Engineer: The target is a C2H2-type domain-containing protein from the Asgard group: MSLDEIPNQITVSLGRRGFDPIHPKQCSKCGNPNQSRLKLLEKIEQDKVIHEKGEKSTIDYKIQCLNCQNIFYIRLQHLIHYQEDEEKRVTTKVNILDVNKNDLGWLGNY

The starting nanobody, numbered sequentially, is: QVQLQESGGGLVQAGGSLRLSCAASGSISGVSLMGWYRQAPGKEREFVAAIFAKPFTAYADSVKGRFTISRDNAKNTVYLQMNSLKPEDTAVYYCAVADNGGRSEEYWGQGTQVTVSS

Backbone model:
Amino acid sequence: MSLDEIPNQITVSLGRRGFDPIHPKQCSKCGNPNQSRLKLLEKIEQDKVIHEKGEKSTIDYKIQCLNCQNIFYIRLQHLIHYQEDEEKRVTTKVNILDVNKNDLGWLGNY
Amino acid sequence: QVQLQESGGGLVQAGGSLRLSCAASGSISGVSLMGWYRQAPGKEREFVAAIFAKPFTAYADSVKGRFTISRDNAKNTVYLQMNSLKPEDTAVYYCAVADNGGRSEEYWGQGTQVTVSS
């Protein structure tokens, strides 16, 4: 298992002018950005929610920081909207959770 | 609706410092990201800095090491400490806020002028 499915940076899109990238792969407590010091403990996939106009899937990556031993989650929620004449569009929402899965905040979408 | 009030701009000599503030008010269900953009005359608006929480920050390469973004969550206020200012930092600085959900809700301030004289 690896953290490669999580982007190294997220450009927050605010309509026509997004915030420039936030780096999600860092410890939520000490800020350590060295990915070799972030140990993936578990990838947790929830059942997809599927309906005629779209679907939602949620993946939690449980991570331990090897510098400060903090355990946290990066949550990816893939939101897919089907359109009649075009290929589906995917937006992925990124949140950080503490060890108890309390939401520490939204880091942006990609 | 969210309203943004910027303050702290002004005229400063090169090498000097300014601190910008942006207070967010109104119906914010979960302000997740706050940040700053700037626009110099005749140029496109460009990213400066953003913050969600202390370790989750981003800076444009041109300001790294000179500017520091911070926030006071109790006041829904973001700050930009600008040190070692250069004439090329002259611009209107805009506060921006994206609440939880991001894609459908973004808010912008009216801007505050920063002028750095050589």
């Amino acid at each position: 298992m690896s953290l490669d499915e999580i982007p190294n940076q997220i450009t927050v899109s605010l309509g026509r002018r997004g915030f420039d990238p936030i780096h999600p792969k860092q410890c939520s407590k000490c800020g350590n950005p060295n990915q070799s010091r972030l140990k993936l403990l578990e990838k947790i996939e929830q059942d997809k929610v599927i309906h005629e106009k779209g679907e939602k899937s949620t993946i939690d990556y449980k991570i331990q920081c090897l510098n400060c031993q903090n355990i946290f989650y990066i949550r990816l929620q893939h939101l897919i909207h089907y359109q009649e004449d075009e290929e589906k569009r995917v937006t992925t929402k990124v949140n950080i959770l503490d060890v108890n899965k309390n939401d520490l905040g939204w880091l942006g979408n990609y | 609706q969210v309203q943004l009030q910027e303050s702290g701009g002004g005229l400063v000599q090169a090498g000097g410092s300014l601190r910008l503030s942006c207070a967010a008010s109104g119906s914010i269900s979960g302000v997740s990201l706050m940040g700053w953009y700037r626009q110099a005359p005749g140029k496109e608006r460009e990213f400066v800095a953003a913050i969600f929480a202390k370790p989750f920050t981003a800076y444009a390469d041109s300001v790294k090491g000179r500017f520091t973004i911070s926030r006071d969550n109790a006041k829904n206020t973001v700050y930009l400490q600008m040190n070692s200012l250069k004439p090329e930092d002259t611009a209107v600085y805009y506060c921006a806020v994206a609440d939880n959900g991001g894609r459908s809700e973004e808010y912008w301030g009216q801007g505050t002028q920063v002028t750095v004289s050589s």

Analyst: Every structure and binding effect here is computed, and none is measured.

Engineer: Round 1 makes L33->I in the binder's CDR1 and F52->A in CDR2. What happens?

Analyst: The pair is predicted to improve binding and becomes the incumbent. Position 33 keeps the target's W106 and trades V12 and F19 for I22. A52 keeps L107 but gives up L104 and G105. Removing the ring may let the loops settle closer, though neither edit is tested alone.

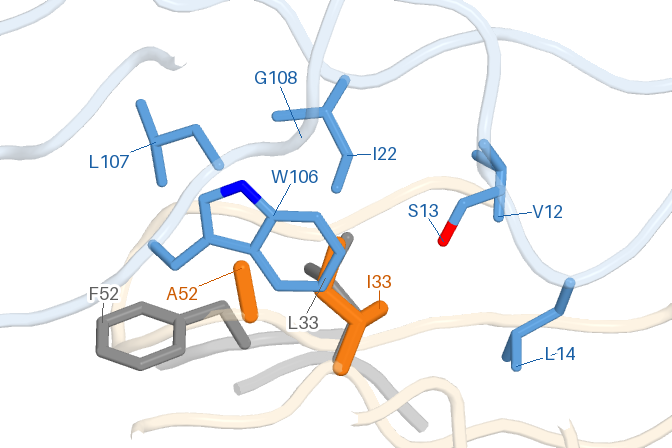
L33->I and F52->A near target I22, W106 and L107, with old side chains gray, new ones orange and target residues blue. Dashes in these pictures mark polar contacts in a single prediction; a bond that most other predictions lack is treated as absent in the text.

Engineer: What about S104->L in CDR3?

Analyst: It is predicted to be neutral, so the incumbent stays. Serine has no steady contact, while leucine rests against the target's W106. An added hydrophobic contact need not bring a gain.

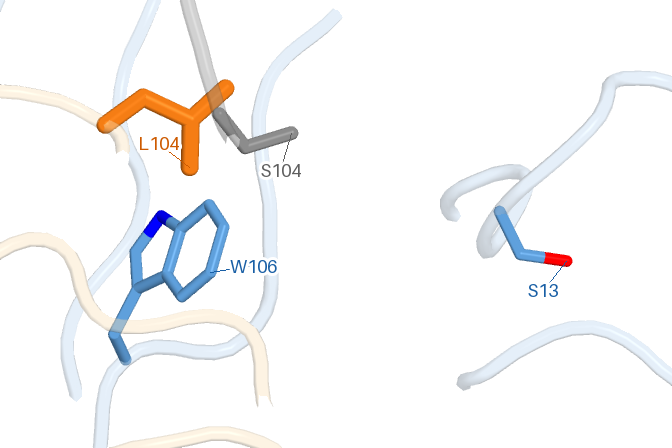
S104->L with target S13 and W106.

Engineer: Next come A52->I and F56->Q in CDR2, with A96->P.

Analyst: These are predicted to weaken binding greatly, leaving no reliable pose. The incumbent's F56 lies against the target's I22, P24, Q26, S28, I96 and L107, a largely nonpolar patch that glutamine probably suits poorly. Isoleucine could also crowd target L107, and proline could distort the strand beside target L14.

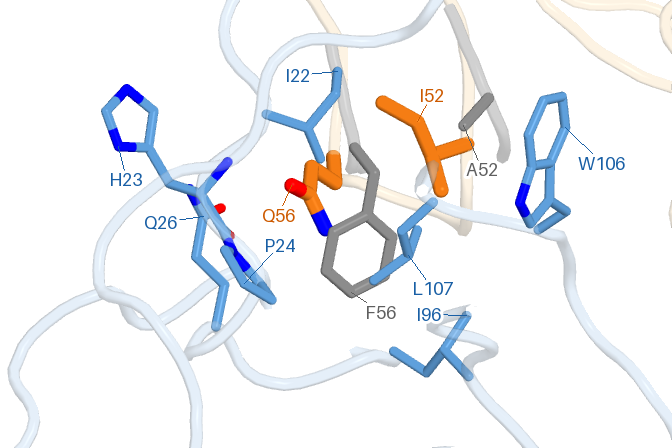
F56->Q and A52->I near target I22, P24, I96 and L107.

Engineer: And F56->G, A96->S and G101->S?

Analyst: The prediction is strongly deleterious, with no dependable placement. Glycine removes the ring from that same patch, a plausible cause. But A96, against target L14, and G101, grazing target K93, change too.

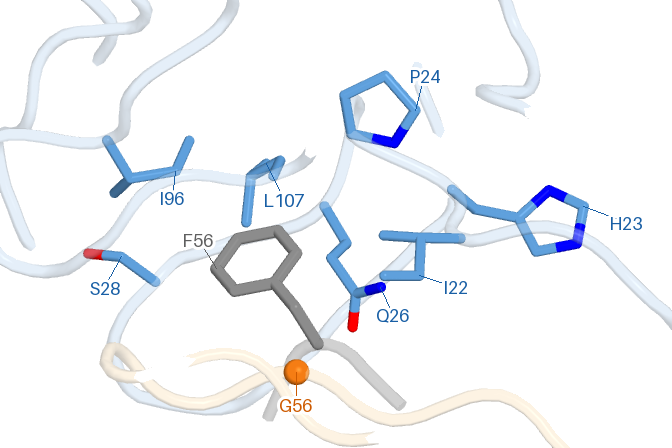
F56->G, overlaid on the earlier pose, with target I22, P24, I96 and L107.

Engineer: How do A50->I and A53->P fare in CDR2?

Analyst: They are predicted to impair binding. Both alanines only skim the target, whereas I50 reaches its I22 and P53 its G105, W106 and L107. Meanwhile, binder V31, A52 and F56 lose W106, L107 and S28 respectively, so the new bulk may displace useful packing.

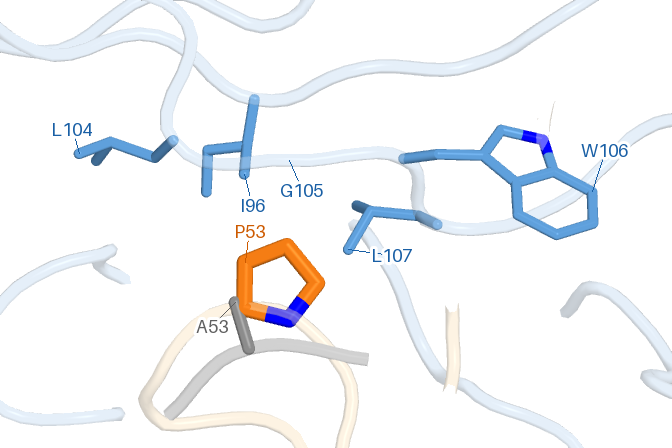
A53->P with target G105, W106 and L107.

Engineer: Does G102->H in CDR3 matter?

Analyst: It is predicted to leave binding about the same, and is not kept. Neither residue makes lasting contact with the target.

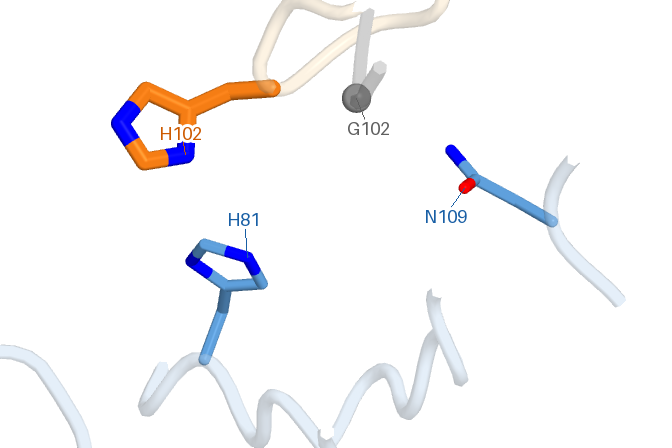
G102->H with target H81 and N109.

Engineer: What does A53->E do alone?

Analyst: This edit is predicted to be deleterious. Alanine brushes the target's L104 and G105; glutamate leans on L104, and binder A58 gains target D20. A charge beside leucine may be costly, but given the proline variant, limited room is another possibility.

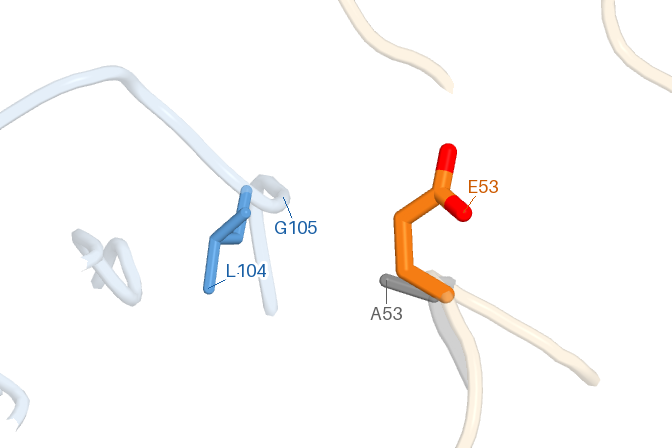
A53->E with target L104 and G105.

Engineer: Round 8 combines V31->A and I33->A in CDR1 with K54->V in CDR2.

Analyst: Binding is predicted to weaken sharply. A31 swaps packing on the target's W106 for a backbone hydrogen bond to it and contact with G105. A33 keeps W106 but loses I22, while position 54 still just grazes S28. Trimming both CDR1 side chains probably thins the hydrophobic cover.

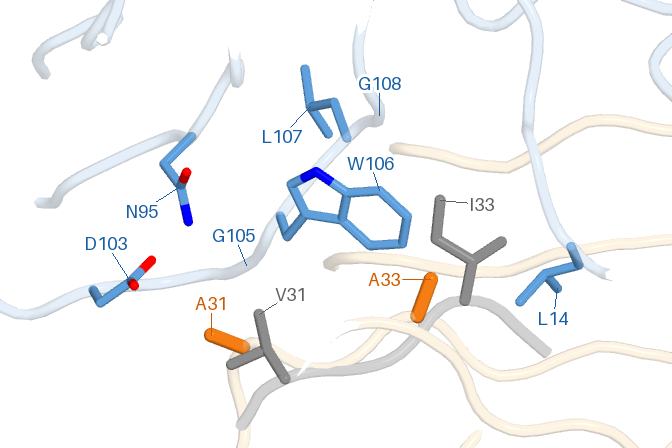
I33->A and V31->A near target G105 and W106.

Engineer: And I33->A by itself?

Analyst: That is predicted to impair binding, though less than the trio. Target I22 is lost again, and binder V31 shifts its packing from W106 to D103, gaining a backbone bond to W106. Isoleucine's bulk seems to support its neighbor too.

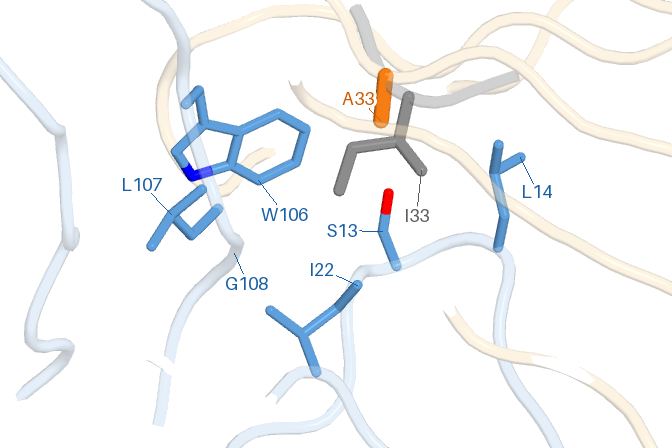
I33->A with target I22 and W106.

Engineer: Suppose I33->A comes with A98->S and G102->E in CDR3.

Analyst: The set is predicted to weaken binding. The same I22 and W106 packing disappears. S98 retains alanine's contacts with target L14 and W106, and E102 only brushes H81. I33->A could account for the decline.

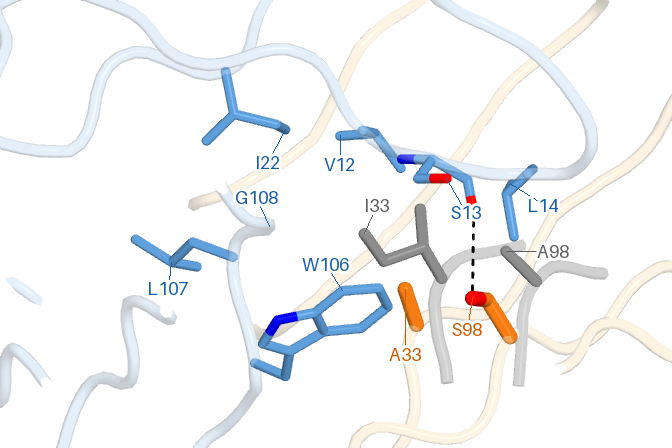
I33->A and A98->S near target L14, I22 and W106.

Engineer: What about P55->H in CDR2?

Analyst: It is predicted to be beneficial, giving a new incumbent. Proline rests on the target's S28 and G31. Histidine lies against C30 and G31, hydrogen-bonds to the K29 backbone, and bonds through its own backbone to Q26. Proline lacks hydrogen-bond donors, so supplying them to this loop probably helps.

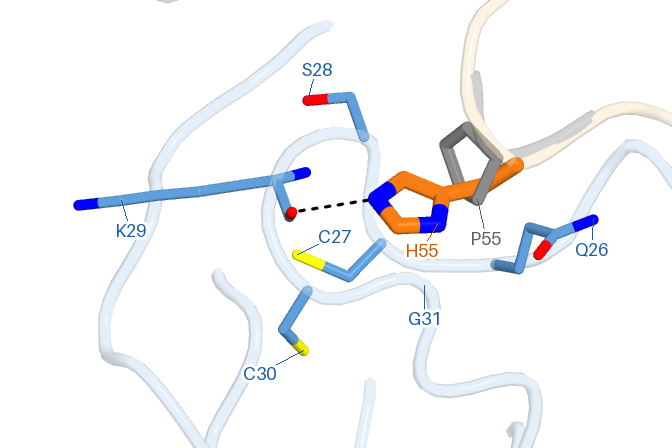
P55->H with target Q26, K29, C30 and G31.

Engineer: Then H55->N?

Analyst: The predicted effect is neutral, and histidine stays. Asparagine keeps the bonds to target Q26 and K29, adds one to the S28 backbone, and drops C30. Framework Y37 loses its bond to target L14. Position 55 appears to need hydrogen bonding more than a ring.

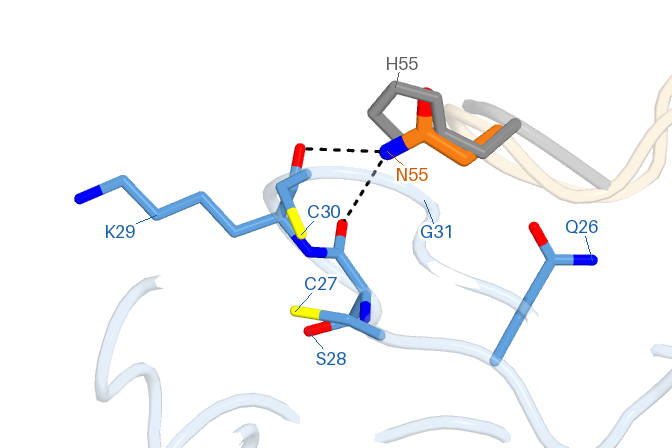
H55->N with target Q26, S28, K29 and G31.

Engineer: How does A52->D fare?

Analyst: It is predicted to be severely deleterious, and no trustworthy pose emerges. Alanine sits against the target's L107, where aspartate would presumably bury an unpaired charge.

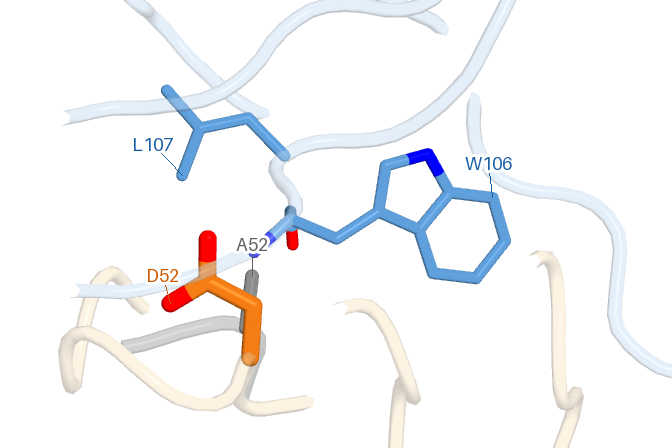
A52->D, overlaid on the earlier pose, with target W106 and L107.

Engineer: Round 14 brings F56->M, A96->L and N100->R.

Analyst: Together they are predicted to impair binding heavily, with placement uncertain. Methionine may not replace the flat ring on target P24, I96 and L107. Yet leucine could crowd target L14, and arginine brings charge where CDR3's N100 meets W106, so the cause is unresolved.

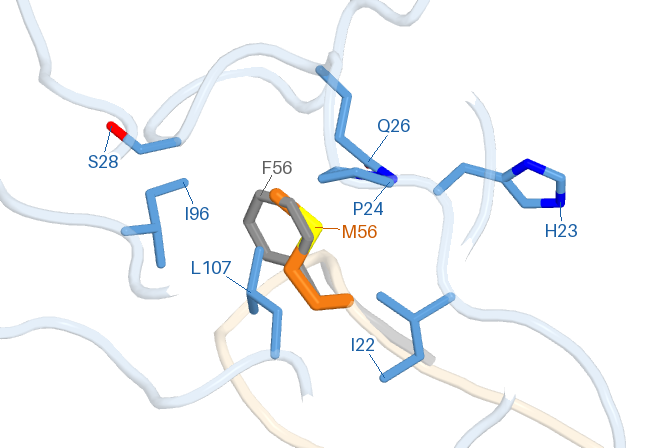
F56->M with target I22, P24, I96 and L107.

Engineer: And A53->H and Y59->K in CDR2, with E106->T in CDR3?

Analyst: The combination is predicted to weaken binding. H53 gains packing and a backbone-directed hydrogen bond at target L104, while position 59 still skims D20. However, T106 lacks glutamate's bond to the target's G15 backbone, and binder H55 loses its bond to Q26. Those losses may outweigh the gain.

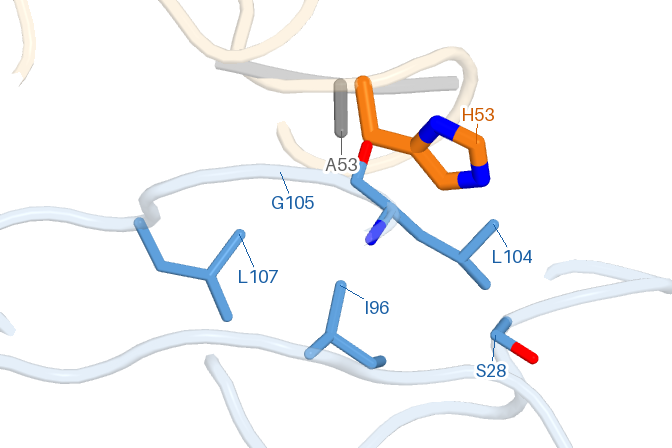
A53->H with target L104, G105 and L107.

Engineer: What of G30->S in CDR1, with D99->V and N100->W in CDR3?

Analyst: These are predicted to strengthen binding, and all enter the incumbent. N100 meets only the target's W106, whereas W100 also spreads over L79, T91, K93 and N109. Binder S104 gains W106 as well. Position 30 still has no steady contact and 99 hardly any, so the broad indole is the likeliest contributor, though it is not isolated.

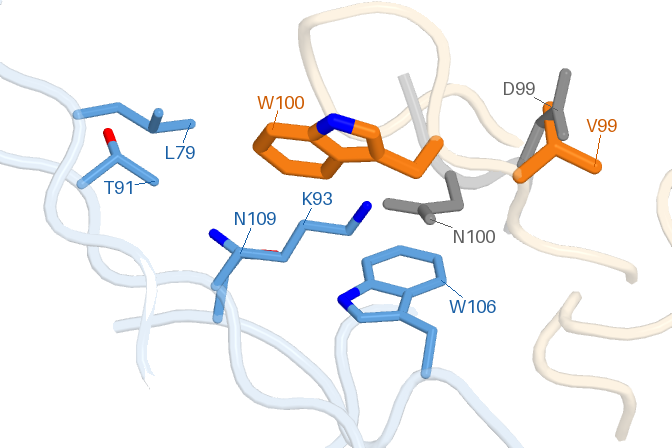
N100->W and D99->V near target L79, T91, K93, W106 and N109.

Engineer: Next are I33->R and F56->L.

Analyst: They are predicted to be strongly deleterious. R33 extends beyond the target's W106 to V12 and I22, bonds to the D20 and L107 backbones, and forms a salt bridge with D20. But L56 loses I22, P24 and S28, and binder Y37 and A98 let go of target L14. The new polar bonds may not repay burying arginine and shrinking the ring's footprint.

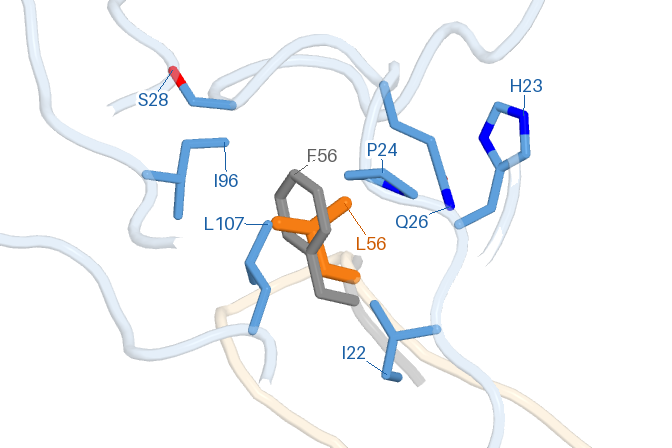
F56->L with target I22, P24, S28, I96 and L107.

Engineer: How about A52->S and A58->W in CDR2, with V97->T?

Analyst: A large weakening is predicted, without a credible pose. Serine puts a hydroxyl by the target's L107, and tryptophan may not fit where alanine meets D20. V97 only grazes target L14. No single edit can be blamed.

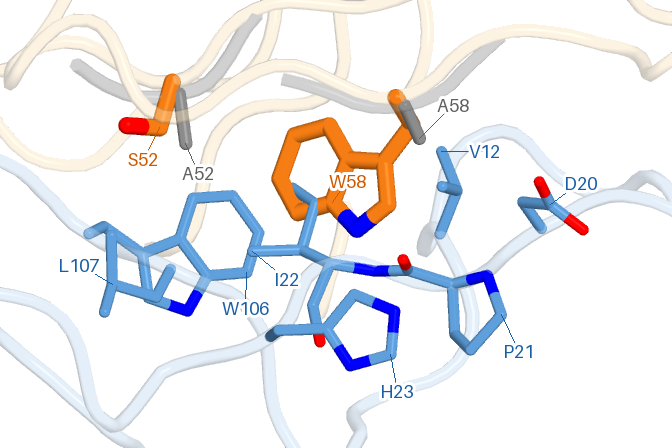
A58->W and A52->S, overlaid on the earlier pose, with target D20, I22 and L107.

Engineer: Which design comes out best?

Analyst: The incumbent from round 16, carrying G30->S, L33->I, F52->A, P55->H, D99->V and N100->W. It is predicted to bind far better than the start, with a confidently modelled interface: QVQLQESGGGLVQAGGSLRLSCAASGSISSVSIMGWYRQAPGKEREFVAAIAAKHFTAYADSVKGRFTISRDNAKNTVYLQMNSLKPEDTAVYYCAVAVWGGRSEEYWGQGTQVTVSS

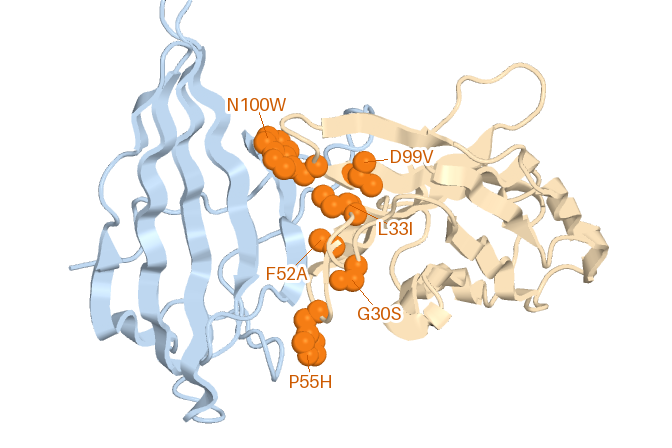
The final complex, with the target pale blue, the binder pale orange and side chains changed from the start as orange spheres.

Engineer: So what does this target want from a binder?

Analyst: The predictions favor hydrophobic cover around its W106 and L107, from the binder's I33, a small A52 and a broad W100. They favor F56 on the patch around target P24 and I96, although every replacement comes with other edits. Position 55 suits a hydrogen-bond donor, histidine or asparagine, facing the target's Q26 to G31 loop. Around these, binder Y37 and E106 bond to the target's L14 and G15 backbones, F47 meets F19, and K64 pairs with D20.

The predictions disfavor charge at binder position 52, trimming 33 to alanine, and probably enlarging A53. Extra contacts offer little when they come at the expense of that central packing.